Client: One target lysine meets a cluster of acidic antibody side chains at this site on leucyl/phenylalanyl-tRNA--protein transferase from Deinococcus radiodurans.

Target: MLAHMPAARTFLQHPDPLTREIAEGYAGGSFLMDNGDGLRWYGVPGRALVPLTEDAGLHVARRMRRELKHFRPSVDLAFDEVIAGCRGHLPGSPERDGEWISDELVEIYQHLHTTGLAHSFEVWQGDELAGGVLGLALGGAFIAESKFHRLTNGSKAALIHLAEHLDRQGFALLDAQIQNPHLATLGVYEVTDKEYRRLLRRALALDVEL

Starting Fv: VH: QVQLQESGPGLVKPSQTLSLTCSFSGFSLSTEGVGVGWIRQPSGKGLEWLAYIYWDDDKSYNPSLKSRLTISKDTSKNQVSLKITSVTAADTAVYFCARDLEYDFRGWYEFDYWGQGTLVTVSS VL: DIQMTQSTSSLSASVGDRVTITCRASQGISNYLSWYQQKPGKAVKLLIYKASTLQSGVPSRFSGSGSGTDYTLTISSLQQEDFATYFCQQYYNYPWTFGQGTKLEIK

Here is the predicted structure of the unmutated complex.
């Protein structure tokens, strides 16, 4: 009677129409953003993926490995603060030009958090929120939407701790969407859209939790 | 106010090492997300990126030139240096440094502030 | 690598003219495109990023448009100080690459 459903199927069949629509878009290999002319679905020919472990290619310098111990990770403790940080609206966060997270998208993320699709991953120094990652957990895929820092290396620490957490939880995929030169130094690599969709389908079949 | 300025030797002989310095003010390379890159422009030609260095000392090099390039920083002096070994006439160009800002996976600057450039000529 | 092509290397225009400069990418770049202004001996100036977002301090006569592979910089009423070389750059896929430039000359 109680069969475990993969977490992705839970959202693809979710009674809330918005949650279902967003899950379908991401399951199809698209992602949402507002690049100045409203919310649109985007796809990329080369999808950026973060290796989950050093053996898989994640580069963590010895100095950074030591620093990681000063950042304590958590899940879903400060969702609204992480969104505010990702928009440059949190006190102590750097200001951001060219924001892609519109007010409408904030409302969508907040709604998706209530239905369990959207999550925040935090790193702390003492009681201070040092940085975080905003993303979606869909089966064994985590789509990292945005990140921020308040304290130096908080954003980098959040991404590395997230990768290690996902590995421990049995996730298969950490999706950063778009490559850049700094991500490349961390071992982030690109796959074709065809290969991404294949990897995504496998990840969506996993029954794991963040 | 963000400012960058390049300095270099002006003239370098073939086979020697070209050394360039970028001095900047109005920002710090100790700030997460901040990087400085080098771009060059041969006479009458397009721009070519060379190397980046970020606040965390992570570095990226243009793959076609990687074996000849070394980028470094001195955070306390607000300086970034680039060395290009074994220069030839093809390395004659105006050399620029520029600030690069990375915020997240989709919302980041490219080169928002540039220096004025410094001409380097490789000649006997 | 993504190749950026500016099909016009030189363009002549008069003060007050409406000018368009085009840039084509070898594959889609999802609006991750910047426009730069370059004058001899001067710092390169960022004008537009994300294809259409105007950099702070840049006059409103500059605008950017386009999508996919085809992008356009427009100067709505050309001023004397706008005679320069204009470059596009994609920052969608590493490595970042530039167009070869379009020189805007006084007629």
């Amino acid at each position: 009677m109680l069969a475990h459903m993969p977490a992705a199927r839970t959202f693809l069949q979710h009674p809330d129409p918005l949650t279902r629509e967003i899950a379908e878009g991401y399951a199809g290999g698209s992602f949402l953003m507002d690049n100045g002319d409203g919310l649109r679905w985007y796809g990329v020919p080369g999808r950026a993926l973060v290796p989950l472990t050093e053996d898989a290619g994640l580069h963590v310098a010895r100095r950074m490995r030591r620093e990681l111990k000063h950042f304590r990770p958590s899940v879903d403790l400060a969702f609204d603060e992480v969104i505010a940080g990702c928009r440059g609206h949190l006190p102590g966060s750097p200001e951001r030009d060219g924001e892609w997270i519109s007010d409408e998208l904030v409302e969508i993320y907040q709604h998706l958090h209530t239905t369990g699709l959207a999550h925040s991953f935090e790193v702390w120094q003492g009681d201070e929120l040092a940085g975080g990652v905003l993303g979606l957990a869909l089966g064994g895929a985590f789509i990292a939407e945005s990140k921020f820092h308040r304290l130096t290396n908080g954003s980098k620490a959040a991404l590395i701790h997230l990768a290690e957490h996902l590995d421990r939880q049995g996730f298969a995929l950490l999706d950063a969407q778009i490559q850049n030169p700094h991500l490349a130094t961390l071992g982030v690599y690109e796959v074709t859209d065809k290969e991404y969709r294949r990897l995504l389908r496998r990840a969506l079949a996993l029954d794991v939790e963040l | 106010q963000v400012q960058l300025q390049e300095s270099g030797p002006g003239l370098v002989k073939p086979s020697q090492t070209l050394s360039l310095t970028c001095s900047f003010s109005g920002f710090s390379l100790s700030t997460e997300g901040v990087g400085v890159g080098w771009i060059r422009q041969p006479s009458g030609k397009g721009l070519e990126w060379l190397a980046y260095i970020y606040w965390d000392d992570d570095k990226s090099y243009n793959p076609s030139l990687k074996s000849r390039l070394t980028i470094s920083k001195d955070t306390s002096k607000n300086q970034v240096s680039l060395k290009i070994t074994s220069v030839t006439a093809a390395d004659t160009a105006v050399y620029f440094c520029a600030r690069d800002l990375e915020y997240d996976f989709r919302g980041w600057y490219e080169f928002d502030y540039w220096g004025q450039g410094t001409l380097v000529t490789v000649s006997s | 690598d993504i190749q950026m092509t500016q099909s016009t290397s030189s363009l002549s225009a008069s003060v007050g003219d409406r000018v368009t400069i085009t840039c084509r990418a070898s594959q889609g770049i999802s609006n991750y495109l910047s426009w730069y202004q370059q004058k001899p001996g001067k710092a390169v100036k960022l004008l537009i990023y994300k294809a259409s977002t105007l950099q702070s301090g840049v006059p409103s006569r500059f605008s950017g448009s386009g999508s996919g592979t085809d992008y356009t910089l427009t100067i709505s009423s050309l001023q004397q100080e706008d005679f320069a070389t204009y470059f596009c750059q994609q920052y969608y896929n590493y490595p970042w690459t530039f167009g070869q430039g379009t020189k805007l000359e006084i007629k």

Consultant: That is K156, which forms salt bridges with H:D56 and H:D58 while H:E32 hydrogen-bonds to its backbone. H: and L: mark the binder's heavy and light chains, target residues have no prefix, and numbering is sequential along each chain. Every complex here is a model, so every outcome is a prediction rather than a measurement.

Client: The first step pairs H:D58E with L:N93K. The aspartate also hydrogen-bonds to T185; the asparagine grazes E190.

Consultant: The pair is predicted to strengthen binding greatly and becomes the template, the design we build on. H:E58 rests on T185 and trades the aspartate's polar contacts for a hydrogen bond to the target's H59. Longer reach may help, since L:K93 makes only glancing contact.

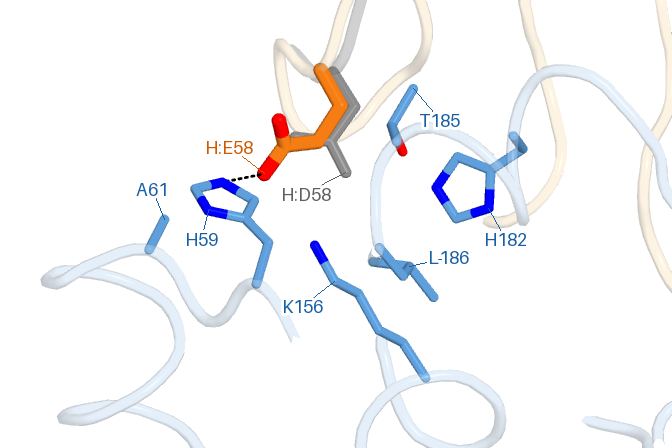
H:D58E near H59, K156 and T185, with the old side chain gray, the new orange and target residues blue. These views use one predicted model apiece and draw its polar contacts as dashes; only those that persist from model to model count as bonds in the text.

Client: What about H:E58D, L:K50A and L:T53K? H:E58 reaches H59, L:K50 rests against G98, and L:T53 has no stable partner.

Consultant: That is a much poorer predicted binder. H:D58 regains K156 and L:K53 bonds to the E99 backbone, but these apparently cannot replace the lost H59 and G98 contacts.

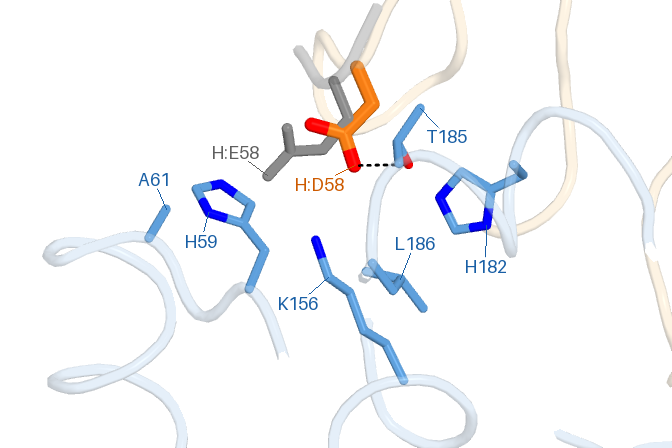
H:E58D beside H59, K156 and T185.

Client: Suppose H:E58D and L:K50A come with H:Y109R, replacing a tyrosine hydrogen-bonded to D97?

Consultant: By the score, it is far inferior. The arginine forms a salt bridge with D97, so the two substitutions shared with the previous step are the likelier cause.

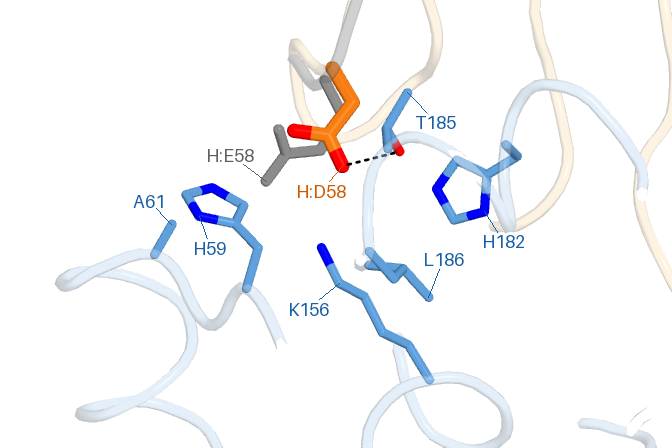
H:E58D with H59, H182 and T185.

Client: Next come H:E32N, H:Y52W and L:K93T. H:E32 grips the backbone from N153 to K156, H:Y52 lies against P181, and L:K93 skims P45, G46 and E190.

Consultant: They are predicted to weaken binding sharply. The antibody cannot be placed reliably, so its contacts are unknown. Carboxylates suit the exposed amides at a helix's start, and losing that anchor is one plausible reason.

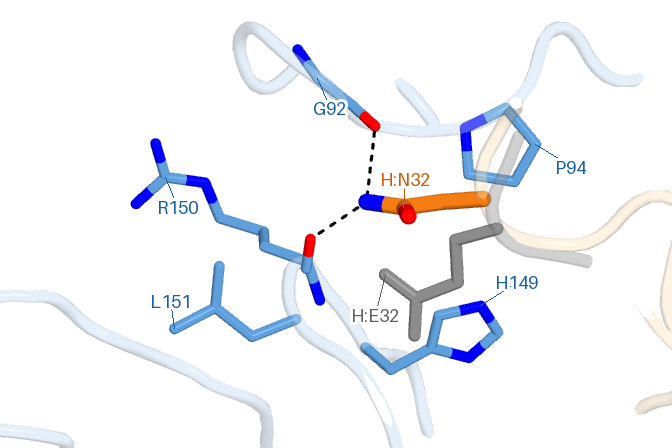
H:E32N near P94, H149 and L151, with the old binder overlaid on the new pose.

Client: And H:E58D, L:K93N and H:E110K? That reverses the first step and replaces a glutamate with no lasting target contact.

Consultant: The result is inferior by the score. H:K110 pairs with D97 and L:N93 hydrogen-bonds to E190, yet the H59 bond disappears again, perhaps outweighing both.

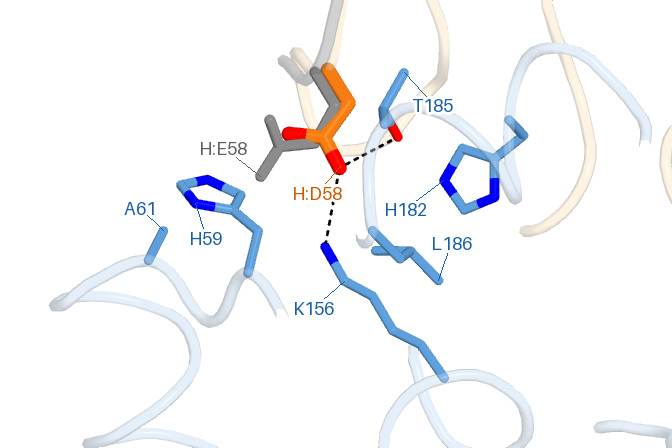
H:E58D alongside H59, A61 and K156.

Client: How do H:Y109P, L:S30T and L:T53K fare? The tyrosine bonds to D97, the serine touches Y42, and the threonine is unengaged.

Consultant: They give a slightly better predicted binder, our new template. The proline gives up D97, L:T30 keeps Y42, and L:K53 reaches G98. That added contact or a stiffer loop might account for it.

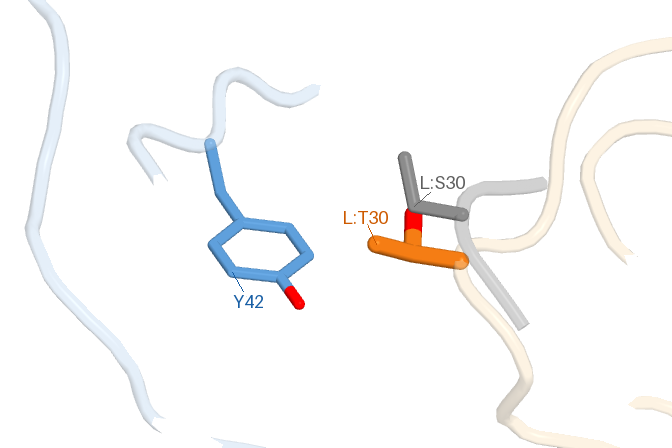
L:S30T beside Y42.

Client: What does L:W96Y do alone? The tryptophan sits against N180 and P181.

Consultant: Predicted binding is essentially unchanged, so the template stays. Tyrosine keeps both contacts and hydrogen-bonds to the Q179 backbone, a gain possibly offset by its smaller ring.

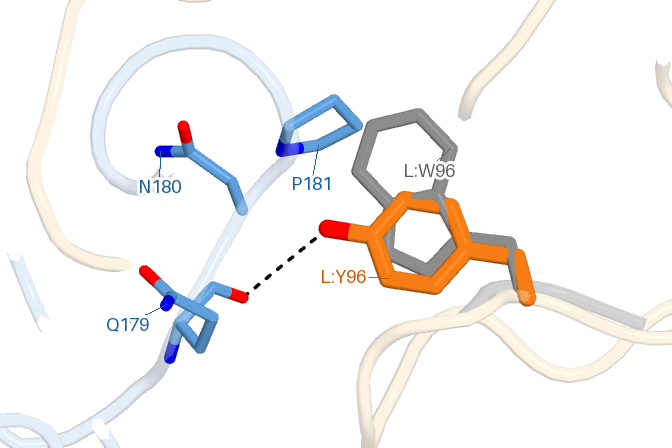
L:W96Y with Q179, N180 and P181.

Client: Consider H:E58D, H:G107Y and L:T30S. In this template H:E58 engages both H59 and K156, the glycine has no regular partner, and L:T30 touches Y42.

Consultant: This step is far inferior by the score. H:D58 keeps K156 but misses H59, H:Y107 finds no steady contact, and L:S30 only brushes G43. The shorter acid or the loss of glycine's flexibility could be responsible.

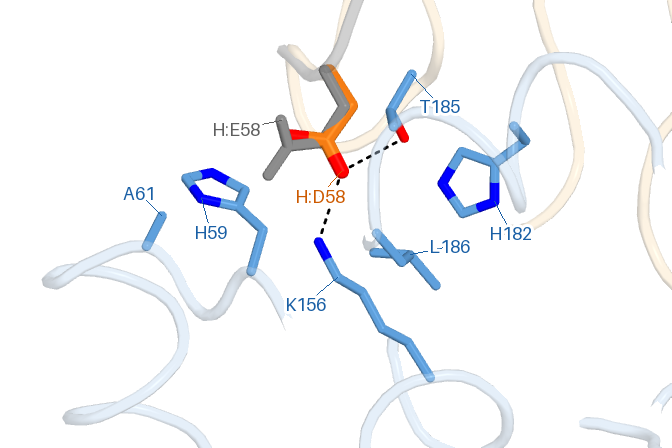
H:E58D among H59, K156 and L186.

Client: How about L:T30S at that Y42 contact, with L:K50R? The lysine now hydrogen-bonds to N35.

Consultant: The prediction is about level, and neither is kept. Serine still touches Y42 and arginine still bonds to N35, suggesting they do equivalent jobs.

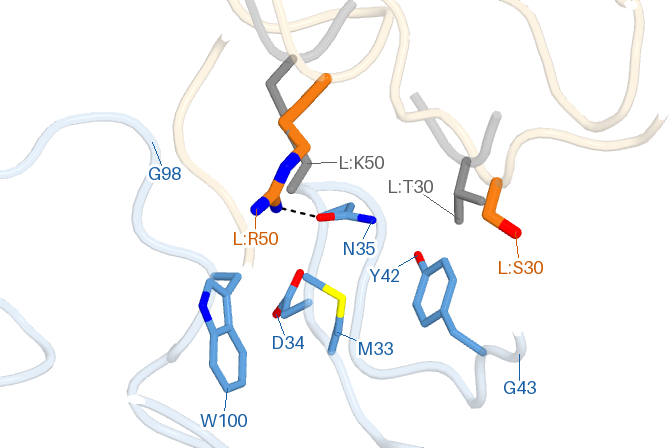
L:K50R and L:T30S near N35 and Y42.

Client: Then H:E102Q with L:K53Y? The glutamate bonds to N180 and touches H182; the lysine leans on G98.

Consultant: Together they make a poorer predicted binder. Glutamine retains those partners and tyrosine bonds to N35 and Y42, so the local contacts don't explain it. Removing the charges may matter, as may the lost packing of H:W55 and H:D56 against K156.

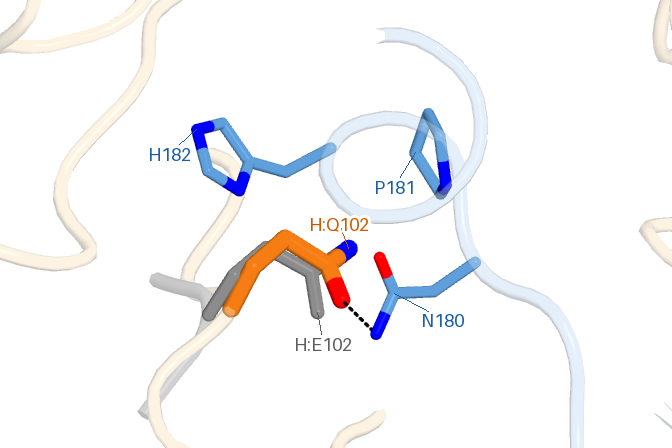
H:E102Q beside N180, P181 and H182.

Client: Take H:E58D, H:S60R and L:T30S. Besides the H59 and Y42 contacts, this alters a serine that skirts P181 and T185.

Consultant: Binding is predicted to weaken substantially. Arginine spreads across P181, A184 and T185, and L:S30 holds Y42, so suspicion again falls on the aspartate missing H59.

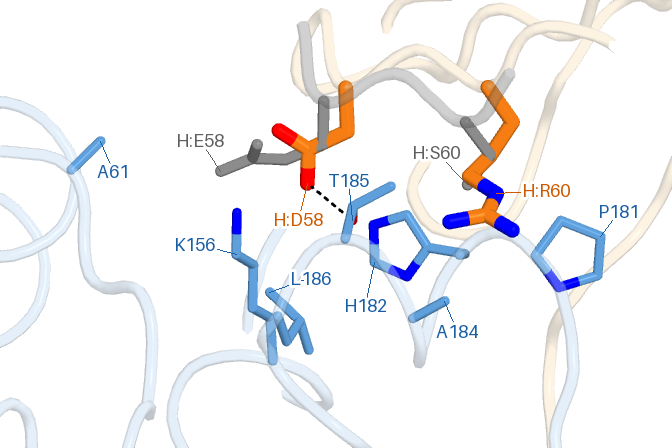
H:E58D and H:S60R near K156, P181, A184 and T185.

Client: What of H:E110D, L:Y94W and L:W96Y? The glutamate is unengaged, while the two light-chain CDR3 rings cover Q179 to P181.

Consultant: This combination is superior by the score and becomes the template. Both new rings preserve that packing, the L:W94 backbone bonds to E190, and L:Y96 bonds to the Q179 backbone. Since H:D110 stays unengaged and L:W96Y alone is neutral, L:W94 or the ring pairing may be what helps.

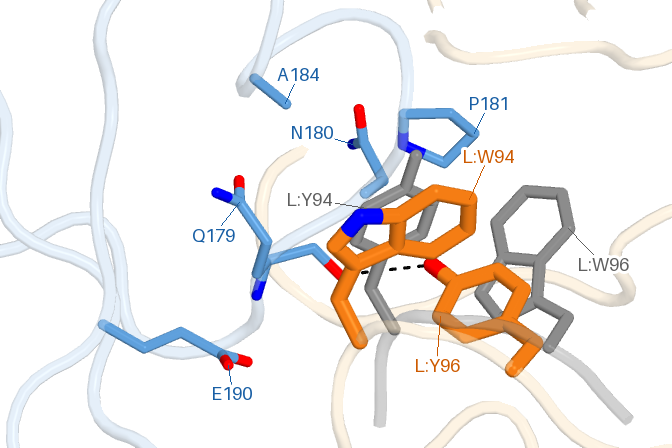
L:Y94W and L:W96Y with Q179, P181 and E190.

Client: On this template, what happens with L:T30S and L:K50R, whose old residues still meet Y42 and N35?

Consultant: There is no appreciable change by the score, so the template stands. Both partners are retained, which probably explains the tolerance.

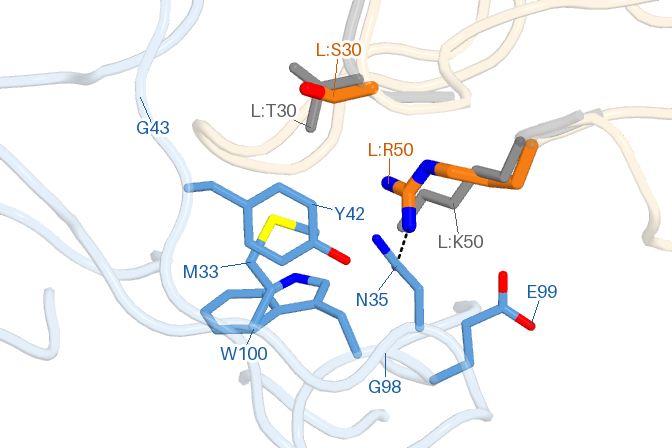
L:K50R and L:T30S alongside N35, Y42 and G43.

Client: And H:F105Y? This CDR3 phenylalanine sits among A144, S146, K147, L159, A176 and L183.

Consultant: It is a comparable predicted binder, and phenylalanine stays. Tyrosine keeps those contacts except L159, so the pocket seems to accept a hydroxyl without rewarding it.

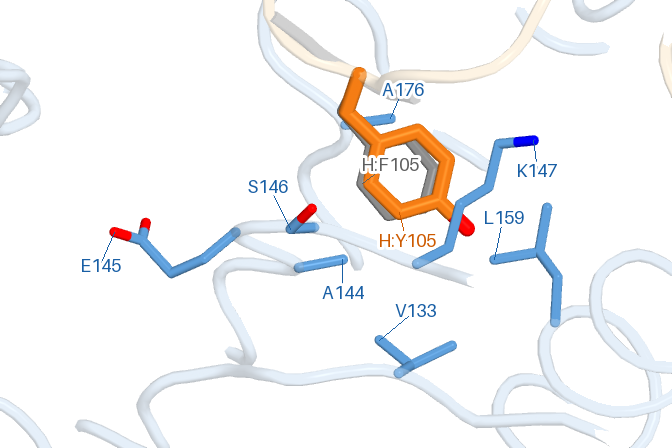
H:F105Y among A144, K147, L159 and A176.

Client: What about H:D56E, H:D110E and L:T30S? H:D56 bonds to K156 and H182, H:D110 lacks a stable partner, and L:T30 rests on Y42.

Consultant: Predicted binding holds roughly steady, and none is adopted. H:E56 preserves both bonds, H:E110 remains unengaged, and L:S30 only grazes Y42 and G43. Extra length seems unnecessary where aspartate already reaches.

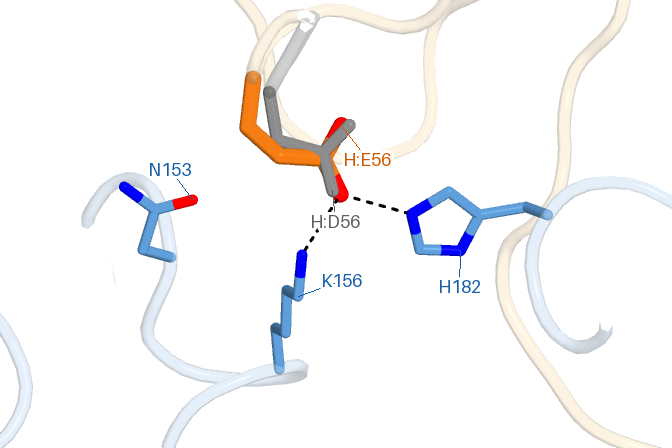
H:D56E near N153, K156 and H182.

Client: Which design comes out best?

Consultant: The one carrying H:D58E, H:Y109P, H:E110D, L:S30T, L:T53K, L:N93K, L:Y94W and L:W96Y. It is a far better predicted binder than the start, with a confidently modelled interface.

Final Fv: VH: QVQLQESGPGLVKPSQTLSLTCSFSGFSLSTEGVGVGWIRQPSGKGLEWLAYIYWDDEKSYNPSLKSRLTISKDTSKNQVSLKITSVTAADTAVYFCARDLEYDFRGWPDFDYWGQGTLVTVSS VL: DIQMTQSTSSLSASVGDRVTITCRASQGITNYLSWYQQKPGKAVKLLIYKASKLQSGVPSRFSGSGSGTDYTLTISSLQQEDFATYFCQQYYKWPYTFGQGTKLEIK

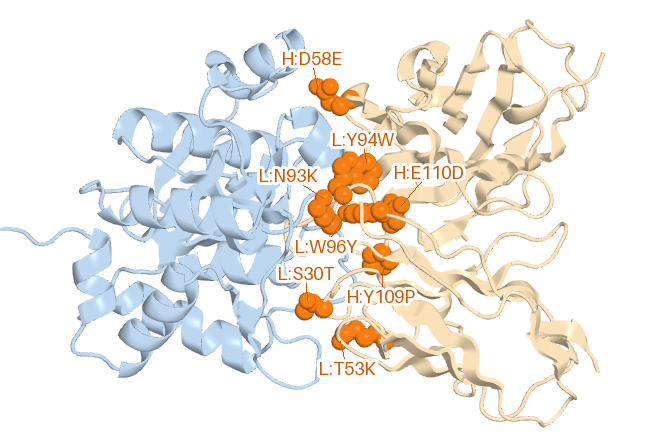
The final complex, with the target pale blue, the binder pale orange and substituted side chains as orange spheres.

Client: So what does this target want from a binder?

Consultant: The predictions favor acids around K156: H:E32 at the helix start, either acid at H:56, and glutamate at H:58, long enough to reach H59 too. In the heavy-chain CDR3, they favor phenylalanine or tyrosine in the pocket at H:105. Its neighbours H:D104 and H:R106 pair with R96 and E145, though neither is varied. On the light chain, they favor L:W94 and L:Y96 over Q179 to P181, with L:K93 facing E190 and lysine or arginine at L:50 meeting N35.

They argue against shortening H:E58, which features only in losing steps despite added contacts elsewhere. Neutralizing H:E32 or H:E102 and trimming L:K50 to alanine also look risky, although each of these substitutions appears only alongside others.